# Mutations in a Three-Helix Minibinder Against a DSBA-like Thioredoxin Domain

The target is a DSBA-like thioredoxin domain-containing protein from Parvularcula, and the binder is a minibinder of 63 residues.

Target sequence: MTDLRIYFHPRSPYSRLGLHIVRQERLAERADLSVHVFEGPPEGTAFLNPTDSKPKLRYILQDAPRMTLRAGLAIAPPLRPEPDYAAGIAAFYQAREQGKGLDFAIALSDARWGRSADIADESVLQECAEEAGVELGGGTDTEAHRAEDRAWISKDQVFGVPFAVIDRSGKTEPFWGQERFALIAESLIEG

Starting binder sequence: MAKYKKLTKAQAKRLDELLARLKKAGKPGDTGKKVYDNWMKAVNTQEKEDPDLFIEFGRLMIF

No measured affinities support what follows: the structures and the binding outcomes alike are computed predictions.

## The site and the starting interface

The target surface is mostly nonpolar, with basic residues set around it. Target helices supply Leu57, Leu61, Gln62, Pro65 and Leu69, together with the basic Lys54 and Arg58. A loop running from Ile75 to Arg80 adds a proline-rich stretch, and a further patch gathers His9, Arg11 and Phe38.

The binder meets this surface with three helices and its C-terminal tail. On helix 1, Leu15 and Asp16 reach target Arg80, while Leu19 and Leu22 rest on Pro78 and Pro77. On helix 2, Trp39 sits among Pro65, Ile75, Ala76 and Pro77, and Glu47 forms a salt bridge with Arg58. On helix 3, Phe54 and Phe57 cover Leu61, and the tail residue Phe63 lies against His9, Arg11, Phe38 and Glu39.

Each step below makes two mutations in the running best, so an outcome belongs to the pair unless another step separates them.

## Alanine 2 to valine, leucine 19 to lysine

Here is the takeaway for alanine 2 to valine with leucine 19 to lysine: binding is predicted to deteriorate. The starting design remains the running best. Ala2, in the N-terminal loop, has no steady target contact, whereas Leu19 on helix 1 packs against target Pro78. The model does not place the variant reliably, so its new contacts cannot be read. A plausible reason is that lysine brings a charge to a spot where leucine met a nonpolar proline.

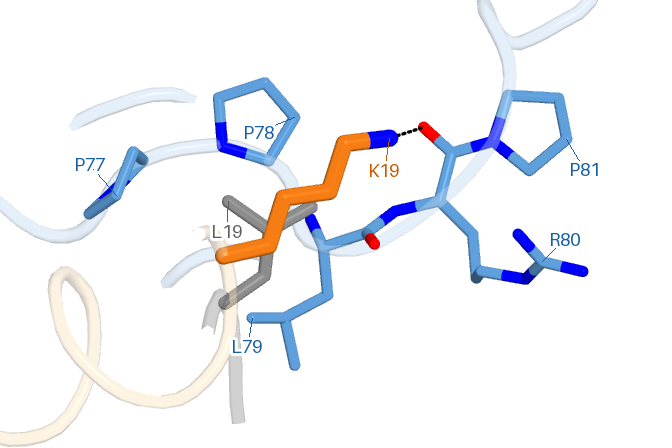
Close-up of leucine 19 to lysine, with target Pro77, Pro78 and Arg80; the old side chain is gray, the new one orange and the target's residues blue. These views use one predicted model apiece and draw its polar contacts as dashes; the discussion ignores those that don't recur across predictions.

## Leucine 19 to phenylalanine, tryptophan 39 to methionine

Binding after leucine 19 to phenylalanine and tryptophan 39 to methionine is predicted to be weaker, and neither mutation is kept. Trp39, on helix 2, hydrogen-bonds through its side chain to the backbone of target Leu61 and packs on Pro65, Ile75, Ala76 and Pro77. Methionine is nonpolar too, but it has no ring and cannot make that side-chain hydrogen bond, which may explain part of the loss. Phe19 could also contribute, and the variant's placement is too uncertain to tell.

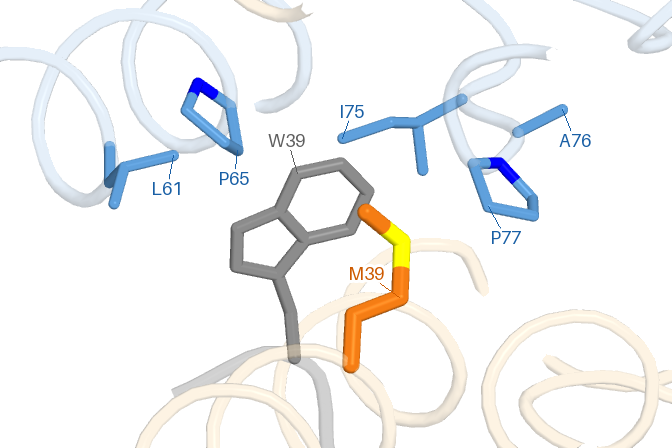
Close-up of tryptophan 39 to methionine, with target Leu61, Pro65, Ile75, Ala76 and Pro77.

## Leucine 22 to phenylalanine, lysine 23 to tyrosine

Following leucine 22 to phenylalanine and lysine 23 to tyrosine, the binder–target complex is predicted to show essentially unchanged binding, and the running best stays as it is. Both residues lie on helix 1. Phe22 keeps the leucine's contact with target Pro77. Tyr23 also stays on Pro77 and adds a hydrogen bond to its backbone, but gives up Ser116. Elsewhere, binder Glu47 gains a salt bridge with target Lys54, while Trp39 loses Ala76 and Pro77 and Phe57 loses Leu61. These gains and losses may roughly cancel.

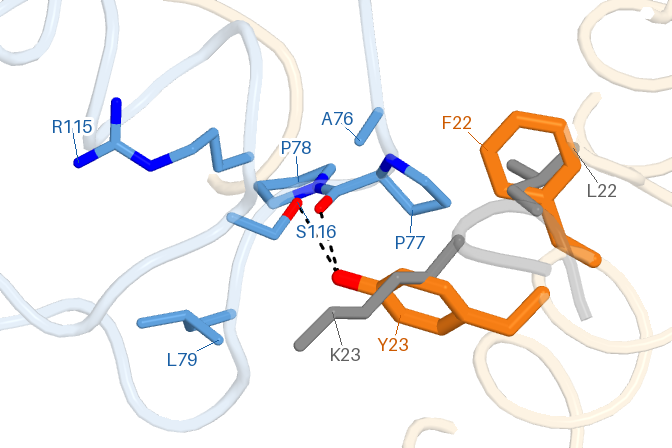
Close-up of leucine 22 to phenylalanine and lysine 23 to tyrosine, with target Ala76, Pro77, Pro78, Arg115 and Ser116.

## Lysine 3 to leucine, isoleucine 55 to valine

Here is the takeaway for lysine 3 to leucine with isoleucine 55 to valine: binding is predicted to hold about steady. The pair is not carried forward. Lys3, in the N-terminal loop, starts without a steady contact, and Leu3 only grazes target Arg11, Asn49 and Thr51. On helix 3, Ile55 packs on target Leu57; the shorter valine rests on Lys54 instead. Binder Arg59 also gains a hydrogen bond to the backbone of Thr51. Valine keeps the nonpolar character of isoleucine, which fits the small effect.

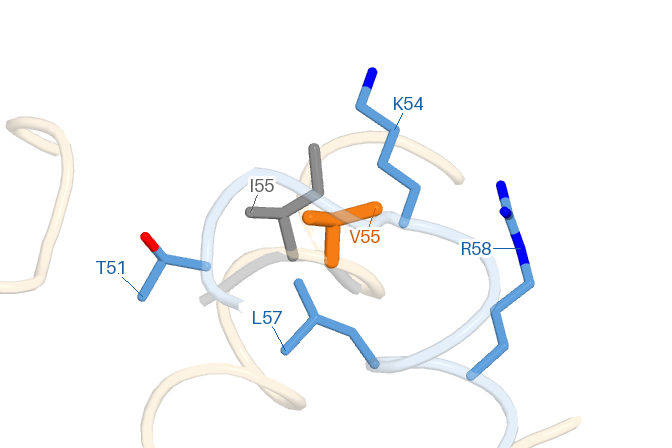
Close-up of isoleucine 55 to valine, with target Thr51, Lys54, Leu57 and Arg58.

## Tryptophan 39 to lysine, glycine 58 to isoleucine

Binding after tryptophan 39 to lysine and glycine 58 to isoleucine is predicted to be much weaker, so both are dropped. Trp39 is still the residue set among Pro65, Ile75, Ala76 and Pro77. Gly58, on helix 3, makes only light contact with target Leu57 and Leu61. Lysine exchanges a large aromatic surface for a charged chain, a likely poor match for these nonpolar neighbors. The bulk added at position 58 may matter as well, and no reliable placement exists to divide the blame.

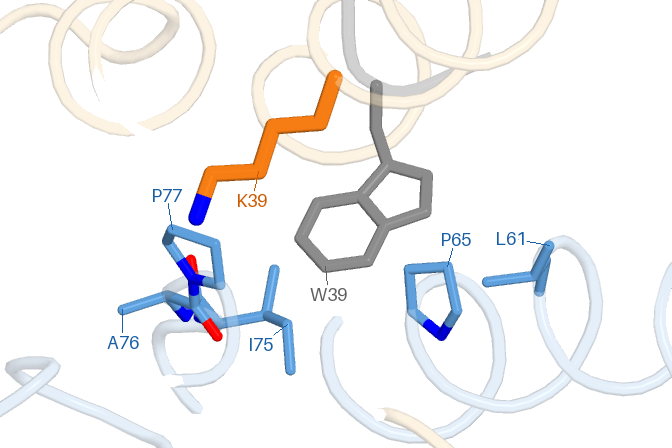
Close-up of tryptophan 39 to lysine, the variant laid onto the earlier design's pose, with target Leu61, Pro65, Ile75, Ala76 and Pro77.

## Asparagine 44 to aspartate, phenylalanine 63 to methionine

Following asparagine 44 to aspartate and phenylalanine 63 to methionine, the binder–target complex is predicted to show improved binding, and the pair becomes the new running best. Asn44, on helix 2, has no steady contact; Asp44 forms a salt bridge with target Arg58, as opposite charges allow. In the C-terminal tail, Met63 keeps the contacts of Phe63 with His9, Arg11 and Phe38, and exchanges Glu39 for Ser12. The new salt bridge is the clearest gain, though the two mutations are not tested apart.

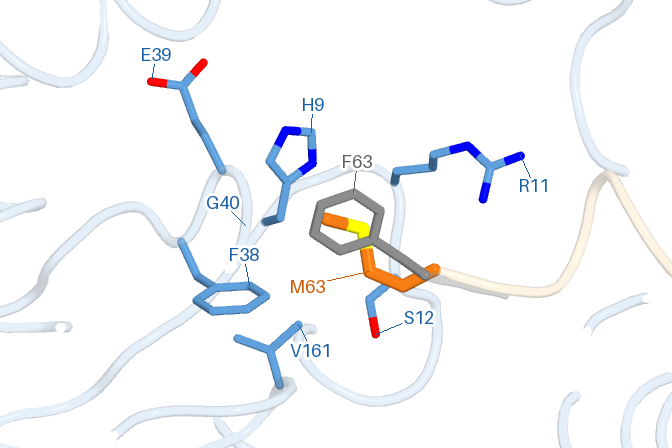
Close-up of phenylalanine 63 to methionine, with target His9, Arg11, Ser12, Phe38 and Glu39.

## Glycine 58 to valine, isoleucine 62 to threonine

Here is the takeaway for glycine 58 to valine with isoleucine 62 to threonine: binding is predicted to deteriorate, and the running best is unchanged. Val58 packs more firmly than glycine on target Leu57 and Leu61. Thr62, in the tail, keeps its backbone hydrogen bond to Arg11 but loses the packing of isoleucine on Ile60. Further away, Leu19 comes off Pro77 and Pro78, and Phe54 leaves Lys54. The local gain at position 58 therefore comes with losses elsewhere, which may outweigh it.

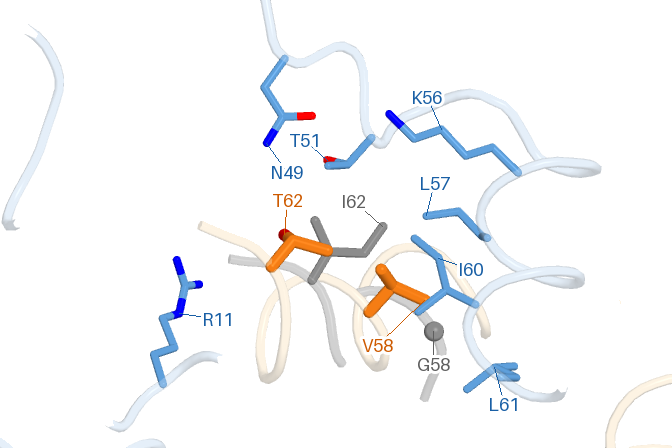
Close-up of glycine 58 to valine and isoleucine 62 to threonine, with target Arg11, Leu57, Ile60 and Leu61.

## Phenylalanine 57 to tryptophan, glycine 58 to valine

Binding after phenylalanine 57 to tryptophan and glycine 58 to valine is predicted to be weaker, and neither is retained. Phe57, on helix 3, packs on target Leu61 and Pro78, but the larger tryptophan keeps only Leu61. Val58 again gains Leu57 and Leu61, and Leu19 again loses both prolines. The added bulk may fit poorly on this face of helix 3, although the contacts do not show which residue is responsible.

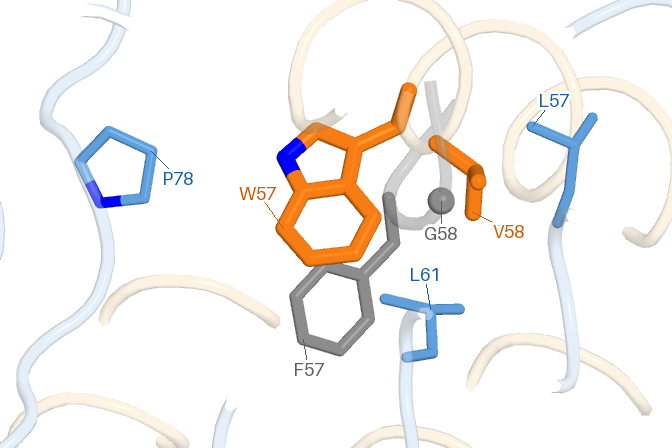
Close-up of phenylalanine 57 to tryptophan and glycine 58 to valine, with target Leu57, Leu61 and Pro78.

## Leucine 19 to histidine, methionine 63 to aspartate

Following leucine 19 to histidine and methionine 63 to aspartate, the binder–target complex is predicted to show severely impaired binding. The running best keeps Leu19, on Pro77 and Pro78, and Met63, on His9, Arg11, Ser12 and Phe38. The variant has no dependable placement. Aspartate is short and charged, so it probably cannot replace methionine's nonpolar contact with Phe38, even with Arg11 nearby. Histidine's share remains unknown.

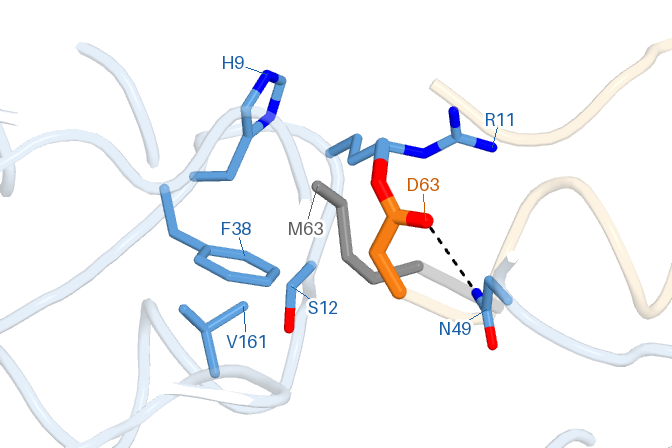
Close-up of methionine 63 to aspartate, with target His9, Arg11, Ser12 and Phe38.

## Alanine 12 to leucine, aspartate 44 to phenylalanine

Here is the takeaway for alanine 12 to leucine with aspartate 44 to phenylalanine: binding is predicted to stay about level, and the running best stands. On helix 1, Leu12 packs on target Arg80, which Ala12 only brushes. On helix 2, Phe44 gives up the salt bridge with Arg58 but packs on Arg58, Leu61 and Gln62. Meanwhile Tyr36 and Trp39 lose their hydrogen bonds to Gln62 and the Leu61 backbone. The wider nonpolar contact may offset the lost polar ones.

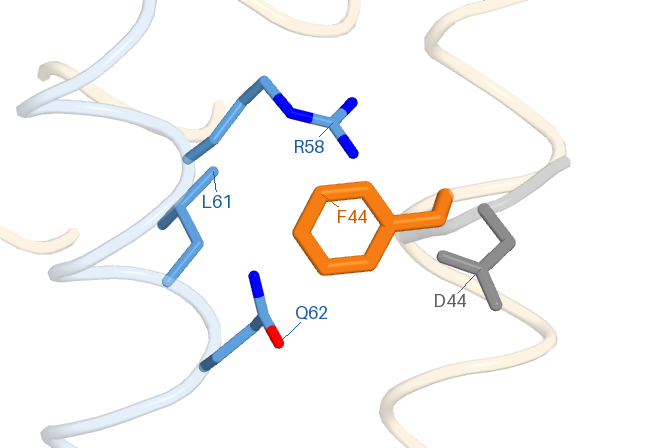
Close-up of aspartate 44 to phenylalanine, with target Arg58, Leu61 and Gln62.

## Glutamine 46 to methionine, proline 51 to glutamate

Binding after glutamine 46 to methionine and proline 51 to glutamate is predicted to be stronger, and both mutations enter the new running best. Position 46, on helix 2, has no steady target contact before or after. Pro51, on helix 3, also starts without one, but Glu51 packs on target Lys54 and forms a salt bridge with it. That pairing of opposite charges is the likeliest visible reason. Leu19 moves from Pro77 and Pro78 to Arg80 in the same model.

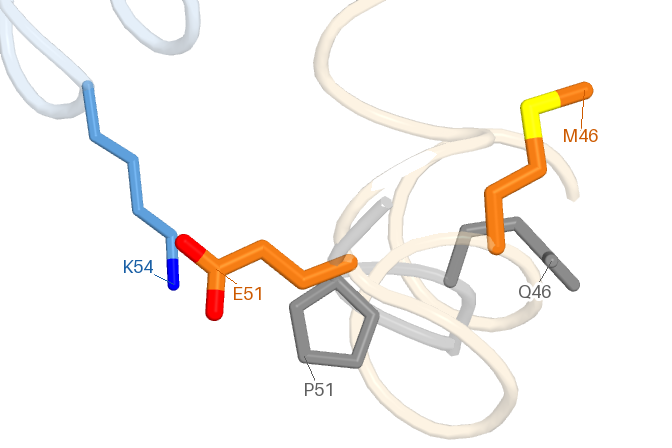
Close-up of glutamine 46 to methionine and proline 51 to glutamate, with target Lys54.

## Aspartate 16 to asparagine, methionine 61 to lysine

Following aspartate 16 to asparagine and methionine 61 to lysine, the binder–target complex is predicted to show severely impaired binding, and the running best is kept. Asp16, on helix 1, packs on target Arg80 and forms a salt bridge with it. Met61, on helix 3, packs on Trp113. Asparagine removes the negative charge, and lysine puts a positive one in place of a nonpolar side chain. Either change could hurt, and the unreliable placement leaves the question open.

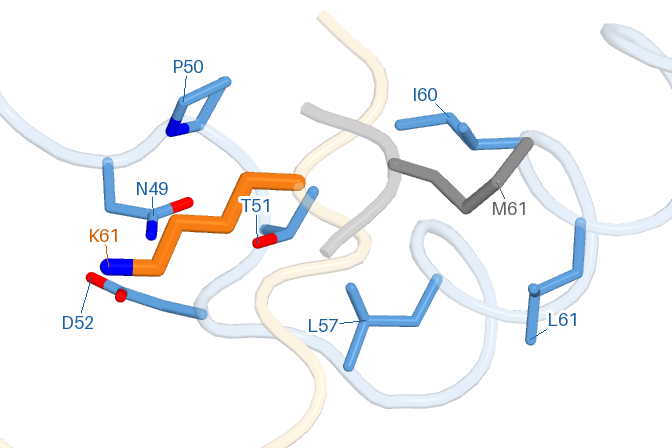
Close-up of methionine 61 to lysine, the variant laid onto the earlier design's pose, with target Asn49, Thr51, Leu57, Ile60 and Leu61.

## Aspartate 16 to asparagine, lysine 27 to glutamate

Here is the takeaway for aspartate 16 to asparagine with lysine 27 to glutamate: binding is predicted to improve, and the pair becomes the new running best. Asn16 loses the salt bridge with target Arg80 but still packs on it. Residue 27, in the loop after helix 1, touches nothing steadily in either form. Nearby changes are small: Thr31 reaches Leu73, Arg59 reaches Thr51 and Met61 reaches Pro78, while Leu19 leaves Arg80. The contacts do not clearly explain the gain. They do show that asparagine 16 can be tolerated, which shifts suspicion for the previous step toward lysine 61.

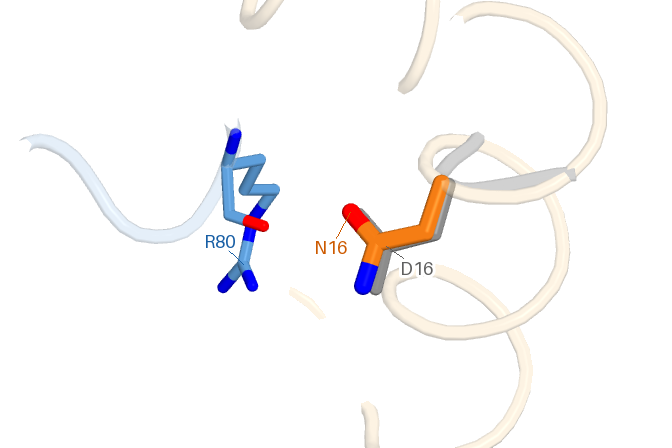
Close-up of aspartate 16 to asparagine, with target Arg80.

## Isoleucine 55 to lysine, isoleucine 62 to threonine

Binding after isoleucine 55 to lysine and isoleucine 62 to threonine is predicted to be about the same, so the running best does not change. Lys55 still packs on target Leu57. Thr62 keeps the backbone hydrogen bond to Arg11 and the contact with Ile60, loses Pro50, and adds a side-chain hydrogen bond to Arg11. Threonine's polar group may thus repay some of the lost nonpolar contact.

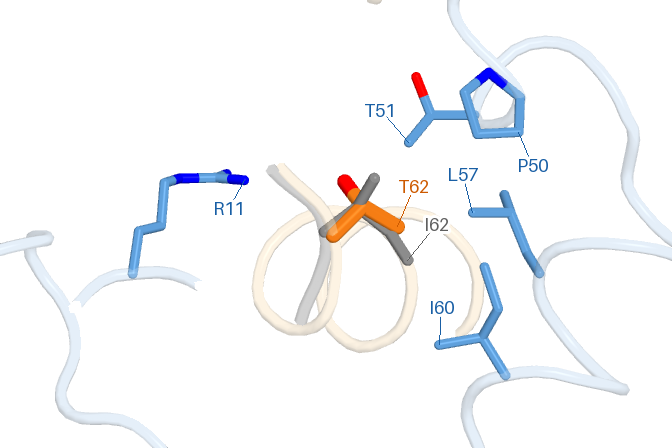
Close-up of isoleucine 62 to threonine, with target Arg11, Pro50, Thr51, Leu57 and Ile60.

## Lysine 3 to aspartate, phenylalanine 57 to tryptophan

Following lysine 3 to aspartate and phenylalanine 57 to tryptophan, the binder–target complex is predicted to show severely impaired binding, and both mutations are rejected. Lys3 lightly touches target Asp52, a contact that Asp3 does not keep. Trp57 retains Leu61 but loses Pro78. The whole binder also shifts on the target, taking Leu15 and Asn16 off Arg80 and Lys23 off Pro77. Like charges at Asp3 and Asp52 may contribute, but the pair is not separated.

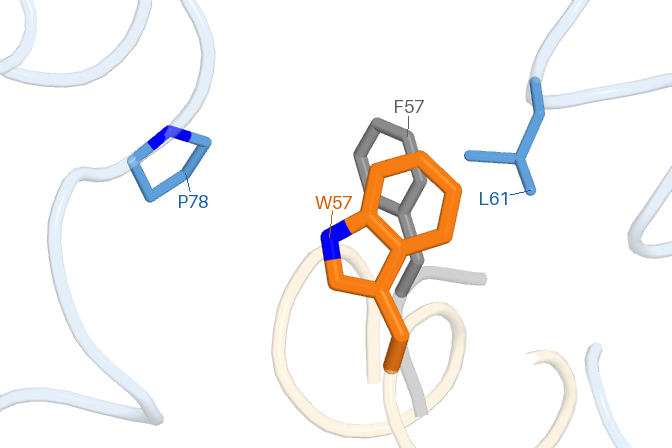
Close-up of phenylalanine 57 to tryptophan, with target Leu61 and Pro78.

## Lysine 3 to aspartate, glycine 58 to valine

Here is the takeaway for lysine 3 to aspartate with glycine 58 to valine: binding is predicted to deteriorate sharply, and the running best stands. Lys3 and Gly58 make only light contacts, with Asp52 and with Leu57 and Leu61 respectively. The variant cannot be placed with confidence. Repulsion between Asp3 and Asp52 is again possible, as is a poor fit for the bulk of valine.

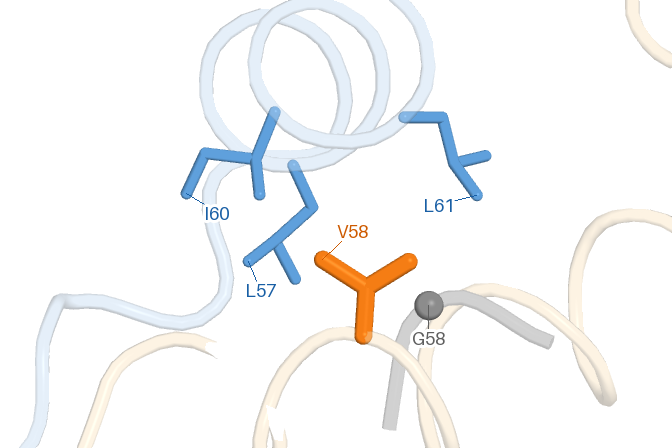
Close-up of glycine 58 to valine, with target Leu57, Ile60 and Leu61.

## The final design

The overall best is the design carrying asparagine 16, glutamate 27, aspartate 44, methionine 46, glutamate 51 and methionine 63. It is predicted to bind far better than the starting design, and its modelled interface is confident.

Final binder sequence: MAKYKKLTKAQAKRLNELLARLKKAGEPGDTGKKVYDNWMKAVDTMEKEDEDLFIEFGRLMIM

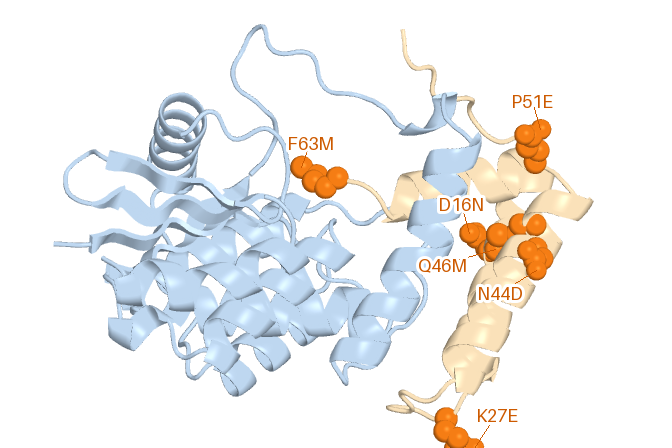
The whole final complex, target pale blue and binder pale orange, with the side chains that differ from the start as orange spheres.

## What this target wants from a binder

The predictions favor a broad nonpolar core with acidic residues at chosen points on its edge. Position 39 carries much of that core. Tryptophan fills the site among Pro65, Ile75, Ala76 and Pro77, and the pairs containing methionine or lysine there both fare worse. At position 57, phenylalanine reaches both Leu61 and Pro78, while tryptophan loses Pro78 in both of its pairs.

Acidic side chains appear useful opposite Lys54 and Arg58, where glutamate 51 and aspartate 44 form salt bridges in pairs that improve the prediction. Charge is not the only answer at position 44, since phenylalanine holds level in its pair. Nor is a salt bridge to Arg80 essential, because asparagine 16 belongs to an improved pair.

The tail favors a large nonpolar residue at position 63, where both phenylalanine and methionine cover Phe38 and its neighbors. Positions 55 and 62 look more forgiving: valine or lysine at 55 holds level, and threonine at 62 does so in one of its two pairs.

The predictions advise against bulk at position 58, aspartate at position 3 and lysine at position 61. They also give no support for replacing leucine 19 with lysine, phenylalanine or histidine. Each of these warnings comes from paired mutations, so it remains a suspicion, to be tested one mutation at a time.